# Substitutions in a minibinder against an Azotobacter group thermostable hemolysin

The binder covers a surface formed mainly by the two ends of the target, a thermostable hemolysin from the Azotobacter group: an N-terminal strand and loop, and a loop and helix near the C-terminus.

Target sequence: MHLVRPSPGSVRRQALETFIRTRFADYYAARIRHFMPCLLGFEDEDGEVQAAAGLRPAREARELFLERYLDAPIERVVGECTGLPVVRENIVEVGNFAARGPGGARVLITALTDLVGALGFRWVVFTGTAILLNSFQRLGLPLVELGPADPARMGAELADWGRYYDSHPQVMAIDVAETHGRLRAAGIYQRLGYRPLYREIADVACG

Starting minibinder, 67 residues: GPTIDQAFLRRVIRRSRRAVGDVVRERVVIVHEINDDDTVTFVVNIFLENKDGDHYLFTFISRQPLR

Predicted complex (target, then binder):
Amino acid sequence: MHLVRPSPGSVRRQALETFIRTRFADYYAARIRHFMPCLLGFEDEDGEVQAAAGLRPAREARELFLERYLDAPIERVVGECTGLPVVRENIVEVGNFAARGPGGARVLITALTDLVGALGFRWVVFTGTAILLNSFQRLGLPLVELGPADPARMGAELADWGRYYDSHPQVMAIDVAETHGRLRAAGIYQRLGYRPLYREIADVACG
Amino acid sequence: GPTIDQAFLRRVIRRSRRAVGDVVRERVVIVHEINDDDTVTFVVNIFLENKDGDHYLFTFISRQPLR
Repeated sequence: MHLVRPSPGSVRRQALETFIRTRFADYYAARIRHFMPCLLGFEDEDGEVQAAAGLRPAREARELFLERYLDAPIERVVGECTGLPVVRENIVEVGNFAARGPGGARVLITALTDLVGALGFRWVVFTGTAILLNSFQRLGLPLVELGPADPARMGAELADWGRYYDSHPQVMAIDVAETHGRLRAAGIYQRLGYRPLYREIADVACG
Repeated sequence: GPTIDQAFLRRVIRRSRRAVGDVVRERVVIVHEINDDDTVTFVVNIFLENKDGDHYLFTFISRQPLR
């Protein structure tokens, strides 16, 4: 299995978008209209997509998608919930998360944690559905709950999301350094066949 | 330190380049861990870029006798 970060507009980018769109349609009857600026895919030896996720660095965006659910900017919410100094430049939003089965999700979470750490981010923020939350729990990873992802905040776009909100998704944050430390201490990288690449993964960086 | 089998290394690089096609950039990073049973676990990370700007990472794990 290998990781791919396609260039915008490439055939590989379109393949990841199709995978994500199809999974959200199948799981939620949702119609994904927008994709994150950076998409990452895990592909098998035949080139078939097994998992994908999107990244949006907060420093490159006026507003994160999930900030619609919050009453303050993301850096303030994370800072208040954790008691730590949080700067917006150290935050990356993860979305468009899709996987074929729970094994693919755990591999992708592990790879994303390593990648975003290598890119210099301290905080990953995301909207967690049951599948994603289960994967963090099975990996023994701590989650910071920031609040509900309230569908009332979606306005006219709500119609595109099918039954996505039936699972009561939550806005969540993870501390990248703490998560990486826990994955290493538990030997999880080795059990998943993944080796952390902090210094070298920067050559594959998004954005 | 331990040395990875070079025939294995060449094979996995060649497989990765073939899977990508039109490779314009390549970087290889190898890390290892010595096991309790006189074997070494090597992790080979192969970073490739094709002509379209797509970035690839192939990871291969091999357990080899300690030399």

All structures and outcomes here are computed, and none has been confirmed by experiment. Each variant is built on the current lead, initially the starting design, and compared with it.

## 1. R27K

The R27K variant's affinity is estimated to be higher than that of the starting design. In the binder's first strand, Arg27 forms salt bridges with target Glu200 and Asp203, whereas Lys27 simply rests against Glu200. Binder Leu57 gains contact with target Tyr198, which may offset the lost bridges. This variant becomes the current lead.

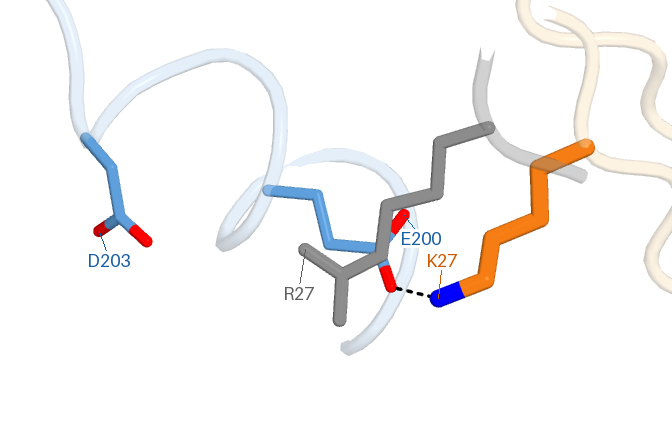
R27K, with the old side chain gray, the new one orange, and target Glu200 and Asp203 blue. Each close-up shows one of several predicted models, with close polar atoms joined by dashes; the text goes by what most predictions agree on, which may be fewer bonds.

## 2. F47D

Binding-wise, F47D is predicted to be severely impaired. Phe47, in the binder's second strand, lies against target Ile201; with aspartate, no reliable placement of the binder emerges. A short, charged side chain probably suits this nonpolar spot poorly.

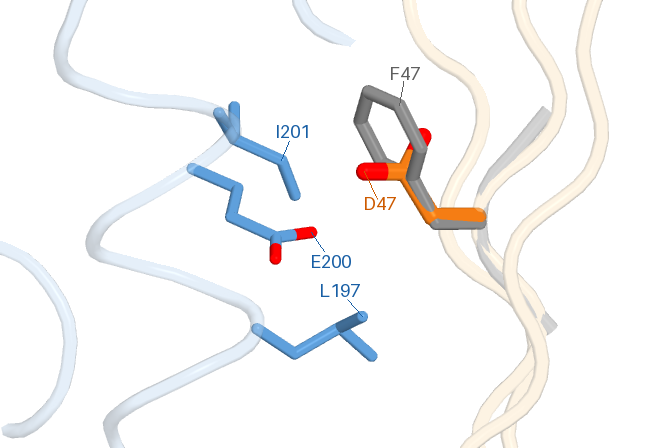
F47D laid onto the earlier pose, with target Leu197, Glu200 and Ile201.

## 3. L57S and I61V

For predicted binding, L57S with I61V is very harmful. In the binder's third strand, Ser57 keeps the backbone hydrogen bond to target Leu3 but loses leucine's packing against Leu3, Leu197 and Tyr198. Binder Val61 only grazes target Arg195, which binder Thr59 now contacts. Lost hydrophobic packing is the likely cause, though neither substitution is tested alone.

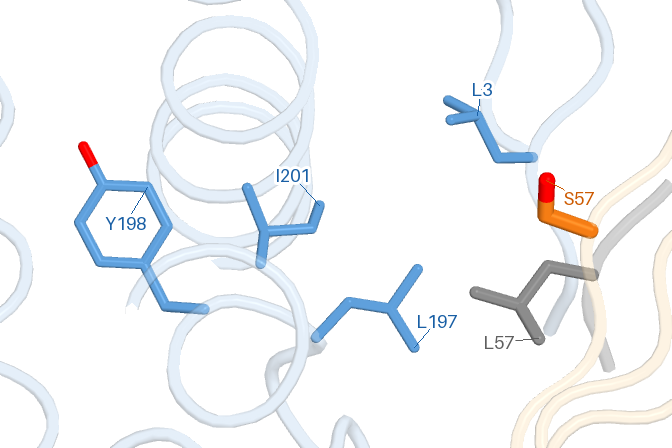
L57S with target Leu3, Leu197, Tyr198 and Ile201.

## 4. K27A and D54R

According to the structural model, K27A with D54R greatly decreases binding. Binder Asp54 sits against target Pro6 and Arg12 and hydrogen-bonds to Ser7 and Ser10. Arginine keeps none of this, binder Ala27 loses contact with target Glu200, and the binder docks differently. A long cation plausibly fits badly beside target Arg12, but either substitution could contribute.

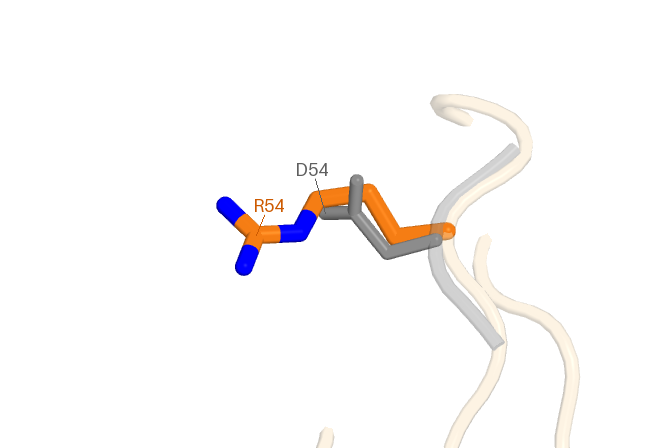
D54R with the old binder laid onto the new pose and no target residue near enough to draw.

## 5. T59Q

The T59Q variant's affinity is estimated to exceed that of the current lead. Thr59, in the binder's third strand, has no lasting target contact. The longer glutamine lies along target Arg195 and hydrogen-bonds to its backbone, apparently outweighing the lost contact between binder Leu57 and target Tyr198. T59Q is carried forward.

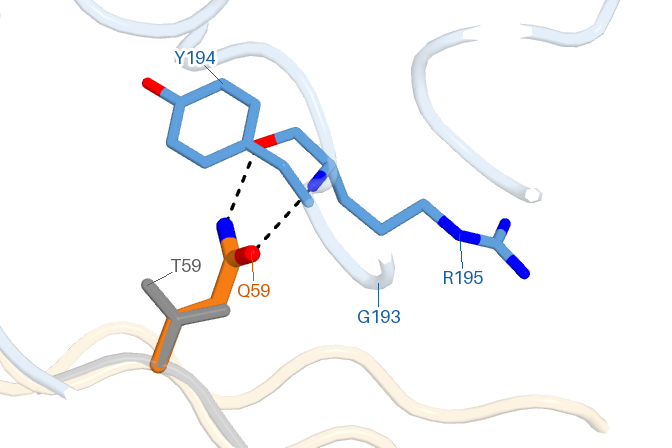
T59Q with the old binder laid onto the new pose, beside target Gly193, Tyr194 and Arg195.

## 6. E33G and D54F

Modelled binding is badly impaired by E33G with D54F. Binder Glu33 has no stable contact to lose, while Asp54 hydrogen-bonds to target Ser7 and Ser10, as a phenyl ring cannot. Glycine might also loosen the binder's first strand, but the variant has no trustworthy pose in which to check either idea.

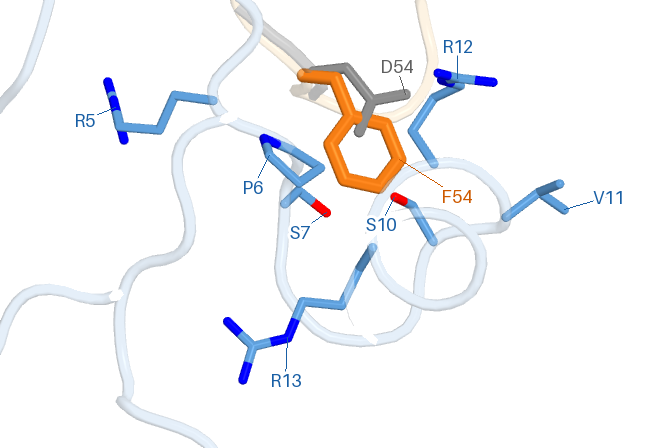
D54F laid onto the earlier pose, with target residues including Pro6, Ser7, Ser10 and Arg12.

## 7. V31L

V31L is predicted to be harmful to binding. Val31, in the binder's first strand, makes no consistent contact, while leucine reaches target Glu200. That added contact does not explain the decline.

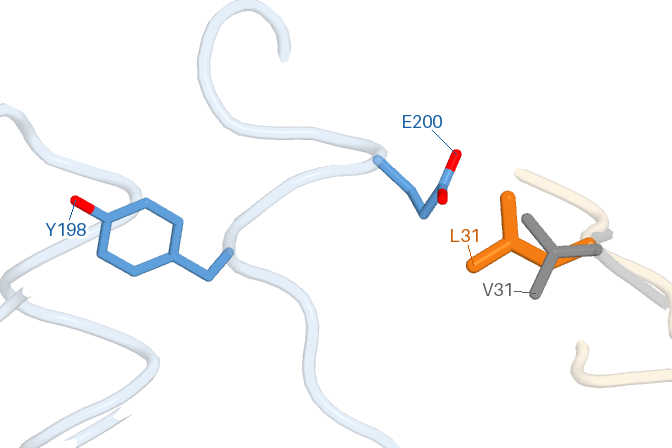
V31L with target Tyr198 and Glu200.

## 8. N45D

In the model, N45D decreases binding. Asn45, in the binder's second strand, brushes target Leu197 and Ile201. Aspartate loses these contacts, the pose shifts, and binder Ile61 leaves target Arg195. A charge is probably unwelcome beside this hydrophobic patch.

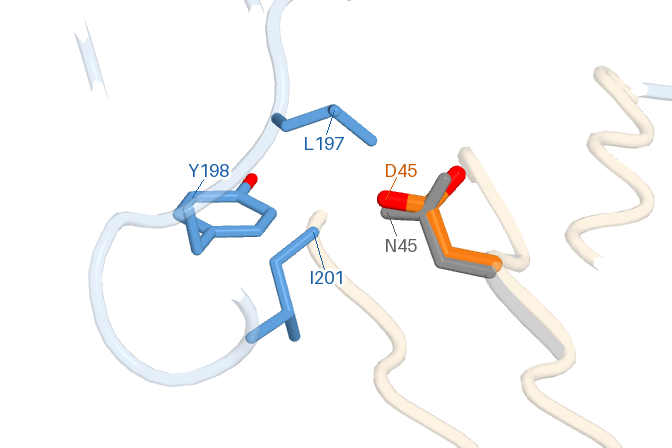
N45D with target Leu197, Tyr198 and Ile201.

## 9. E33D

The E33D variant's affinity is estimated to be lower than that of the current lead. Binder Asp33 forms a salt bridge with target Arg195, where Glu33 has no regular partner. The contacts leave this result unexplained.

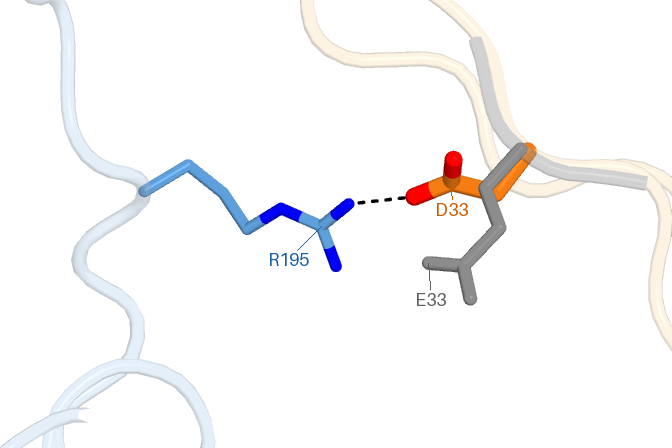
E33D with target Arg195.

## 10. H55L

Binding-wise, H55L is computed to be about unchanged. At this position in the binder's third strand, both residues lean on target Arg5 and share a backbone hydrogen bond with it, which needs no particular side chain. The current lead keeps His55.

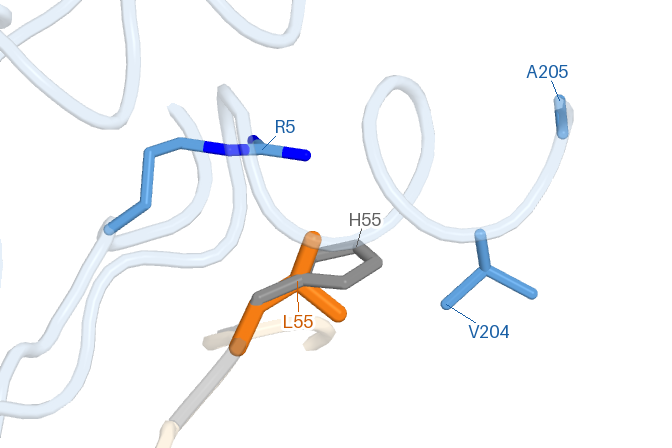
H55L with target Arg5, Val204 and Ala205.

## 11. F60R and R67Q

For predicted binding, F60R with R67Q is beneficial. Neither binder position, 60 in the third strand or 67 at the tail, holds a target contact before or after. Binder His55 gains a hydrogen bond to target Arg5, while binder Arg15 loses its salt bridge to target Glu45, so the contacts offer no clear explanation. Both substitutions join the current lead.

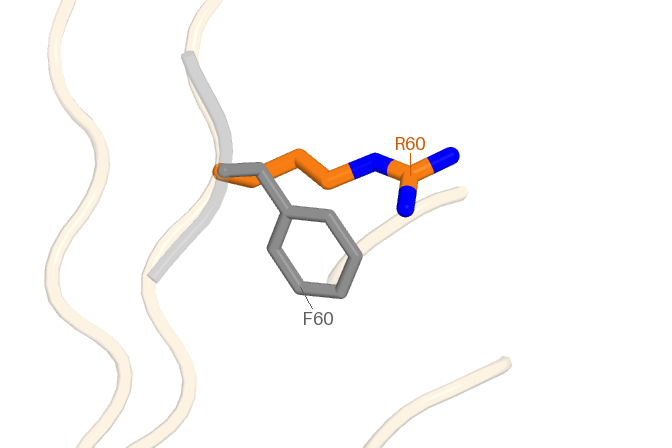
F60R, with no target residue close enough to draw.

## 12. Y56E and F58Q

According to the model, Y56E with F58Q sharply decreases binding. Binder Tyr56 covers His2 and Val4 of the target's N-terminal strand, and binder Phe58 also meets His2. The replacements retain these contacts, and Glu56 adds a hydrogen bond to target His2 and a salt bridge to Arg12. Perhaps polar bonds cannot make up for the surface that aromatic rings bury.

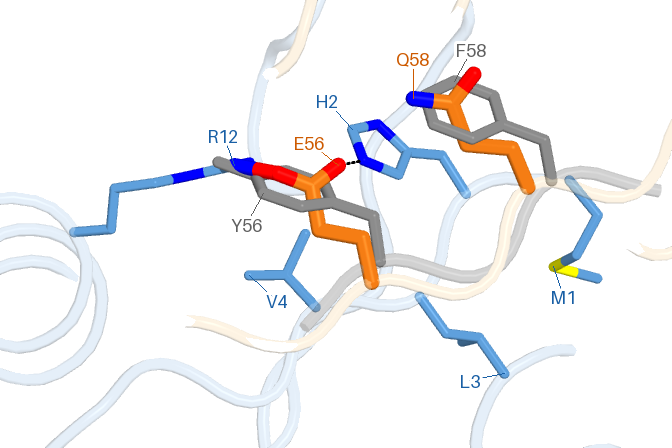
Y56E and F58Q with target Met1, His2, Leu3, Val4 and Arg12.

## 13. Q59E and I61Q

With Q59E and I61Q, estimated affinity falls far below that of the current lead. Binder Glu59 still touches target Arg195 but loses the hydrogen bond to its backbone and the contact with Tyr194. Binder Gln61 only skims Arg195, where isoleucine packs against it. Glutamate's lack of an amide donor may matter, as may the thinner packing.

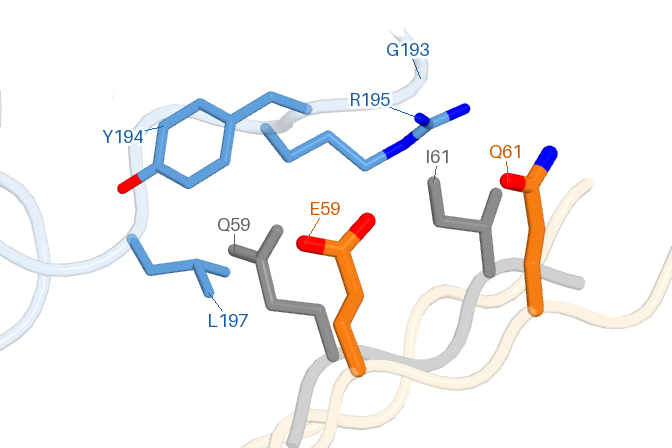
Q59E and I61Q with target Gly193, Tyr194, Arg195 and Leu197.

## 14. N45M and D52S

Binding is expected to be impaired by N45M with D52S. Binder Met45 keeps asparagine's contact with target Leu197 and adds Ile201, while Ser52, in a binder loop, preserves the backbone hydrogen bond to target Ser7. Nothing in these contacts accounts for the drop.

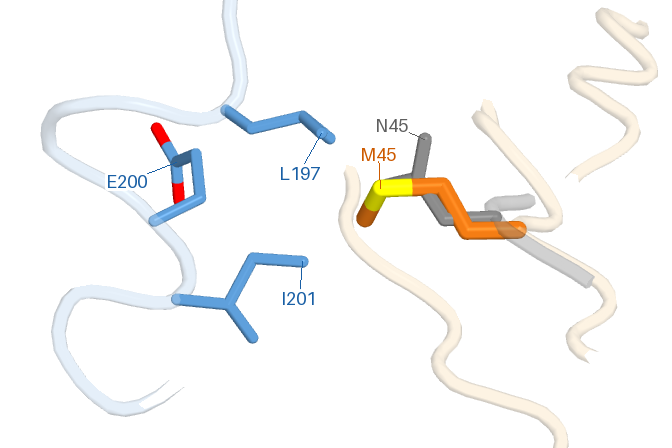
N45M with target Leu197, Glu200 and Ile201.

## 15. A19I and N45I

A19I with N45I is predicted to benefit binding. Binder Ile45 extends the contact with target Leu197 to Glu200 and Ile201, while Ile19, in the binder's helix, newly grazes target His2 and Glu45. Salt bridges also form from binder Arg15 and Lys27 to target Glu45 and Asp203, respectively. A branched, strand-favoring hydrophobe plausibly suits position 45, although its effect is not isolated. Both substitutions are carried forward.

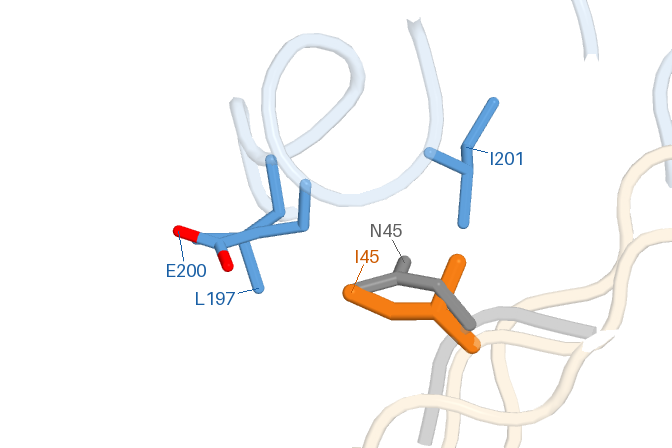
N45I with target Leu197, Glu200 and Ile201.

## 16. R15H and I45W

In the model, R15H with I45W decreases binding. Binder His15 trades a salt bridge with target Glu45 for a hydrogen bond. Binder Trp45 leaves target Glu200 and Ile201 and lies along the loop from Tyr194 to Leu197, while binder Lys27 loses target Asp203 and Val204. Tryptophan may be too bulky for isoleucine's place.

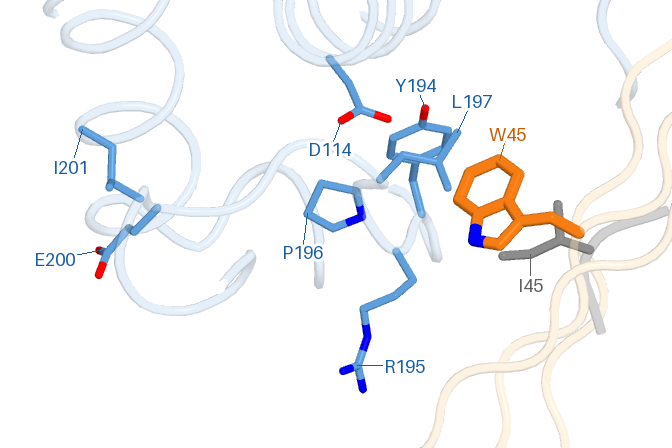
I45W with target residues including Tyr194, Arg195, Pro196, Leu197, Glu200 and Ile201.

## 17. T41Q and F58A

With T41Q and F58A, affinity is estimated to be much lower than that of the current lead. Binder Ala58 scarcely reaches target His2, against which phenylalanine rests, and binder Gln41 loses threonine's faint contact with target Arg195. The missing ring is a reasonable suspect, since variant 12 also removes it, but both variants carry another substitution.

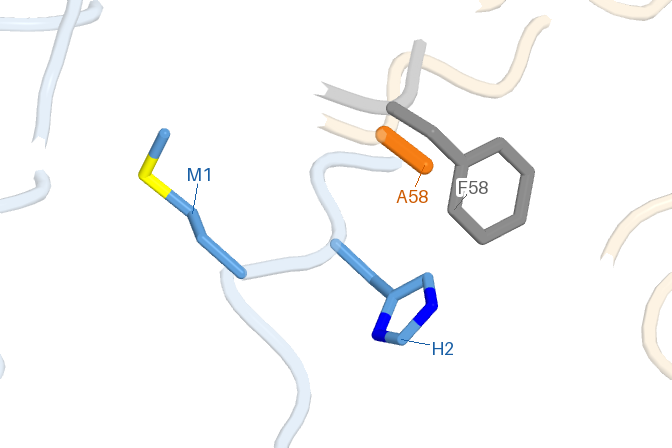
F58A with target Met1 and His2.

## 18. I19N and F47M

Binding-wise, I19N with F47M is predicted to be impaired. Binder Phe47 now lies against target Val204 and Ala205, and methionine keeps only Val204. Binder Asn19 gains a hydrogen bond to the backbone of target Glu45, but binder Arg25 and His55 lose theirs to the target's C-terminal helix. A looser hold on that helix may be responsible.

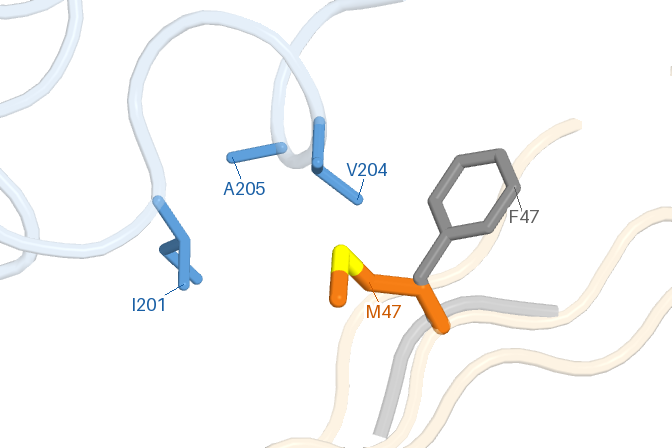
F47M with target Ile201, Val204 and Ala205.

## The final design and what the target wants

The best design overall is variant 15, which carries A19I, R27K, N45I, T59Q, F60R and R67Q. Its predicted binding is far better than that of the start, and its interface is modelled with confidence.

Final sequence: GPTIDQAFLRRVIRRSRRIVGDVVREKVVIVHEINDDDTVTFVVIIFLENKDGDHYLFQRISRQPLQ

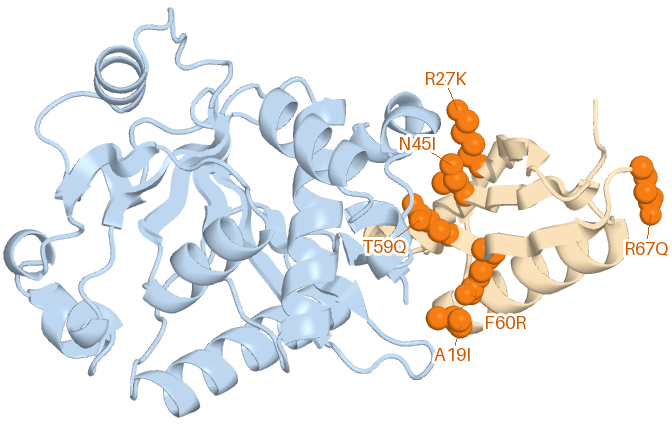
The final complex, with the target pale blue, the binder pale orange and side chains that differ from the start as orange spheres.

The predictions favor a binder whose third strand pairs with the target's N-terminal strand through the backbone of positions 55 and 57. Position 55 accepts histidine or leucine. Variants with paired substitutions suggest keeping aspartate at 54 for target Ser7 and Ser10, aromatics at 56 and 58 over target His2 and Val4, and leucine at 57 against target Leu3 and Tyr198. Single substitutions support glutamine at 59, reaching the backbone of target Arg195, and lysine over arginine at 27.

Facing the target's C-terminal segment, the predictions favor phenylalanine at binder position 47 and, less certainly, isoleucine at 45 and 61. Hydrophobicity alone is no guarantee, since the variants with methionine or tryptophan at 45 fall behind. The predictions argue against aspartate at 45 or 47, bulky residues at 54, and trading nonpolar packing for extra polar bonds.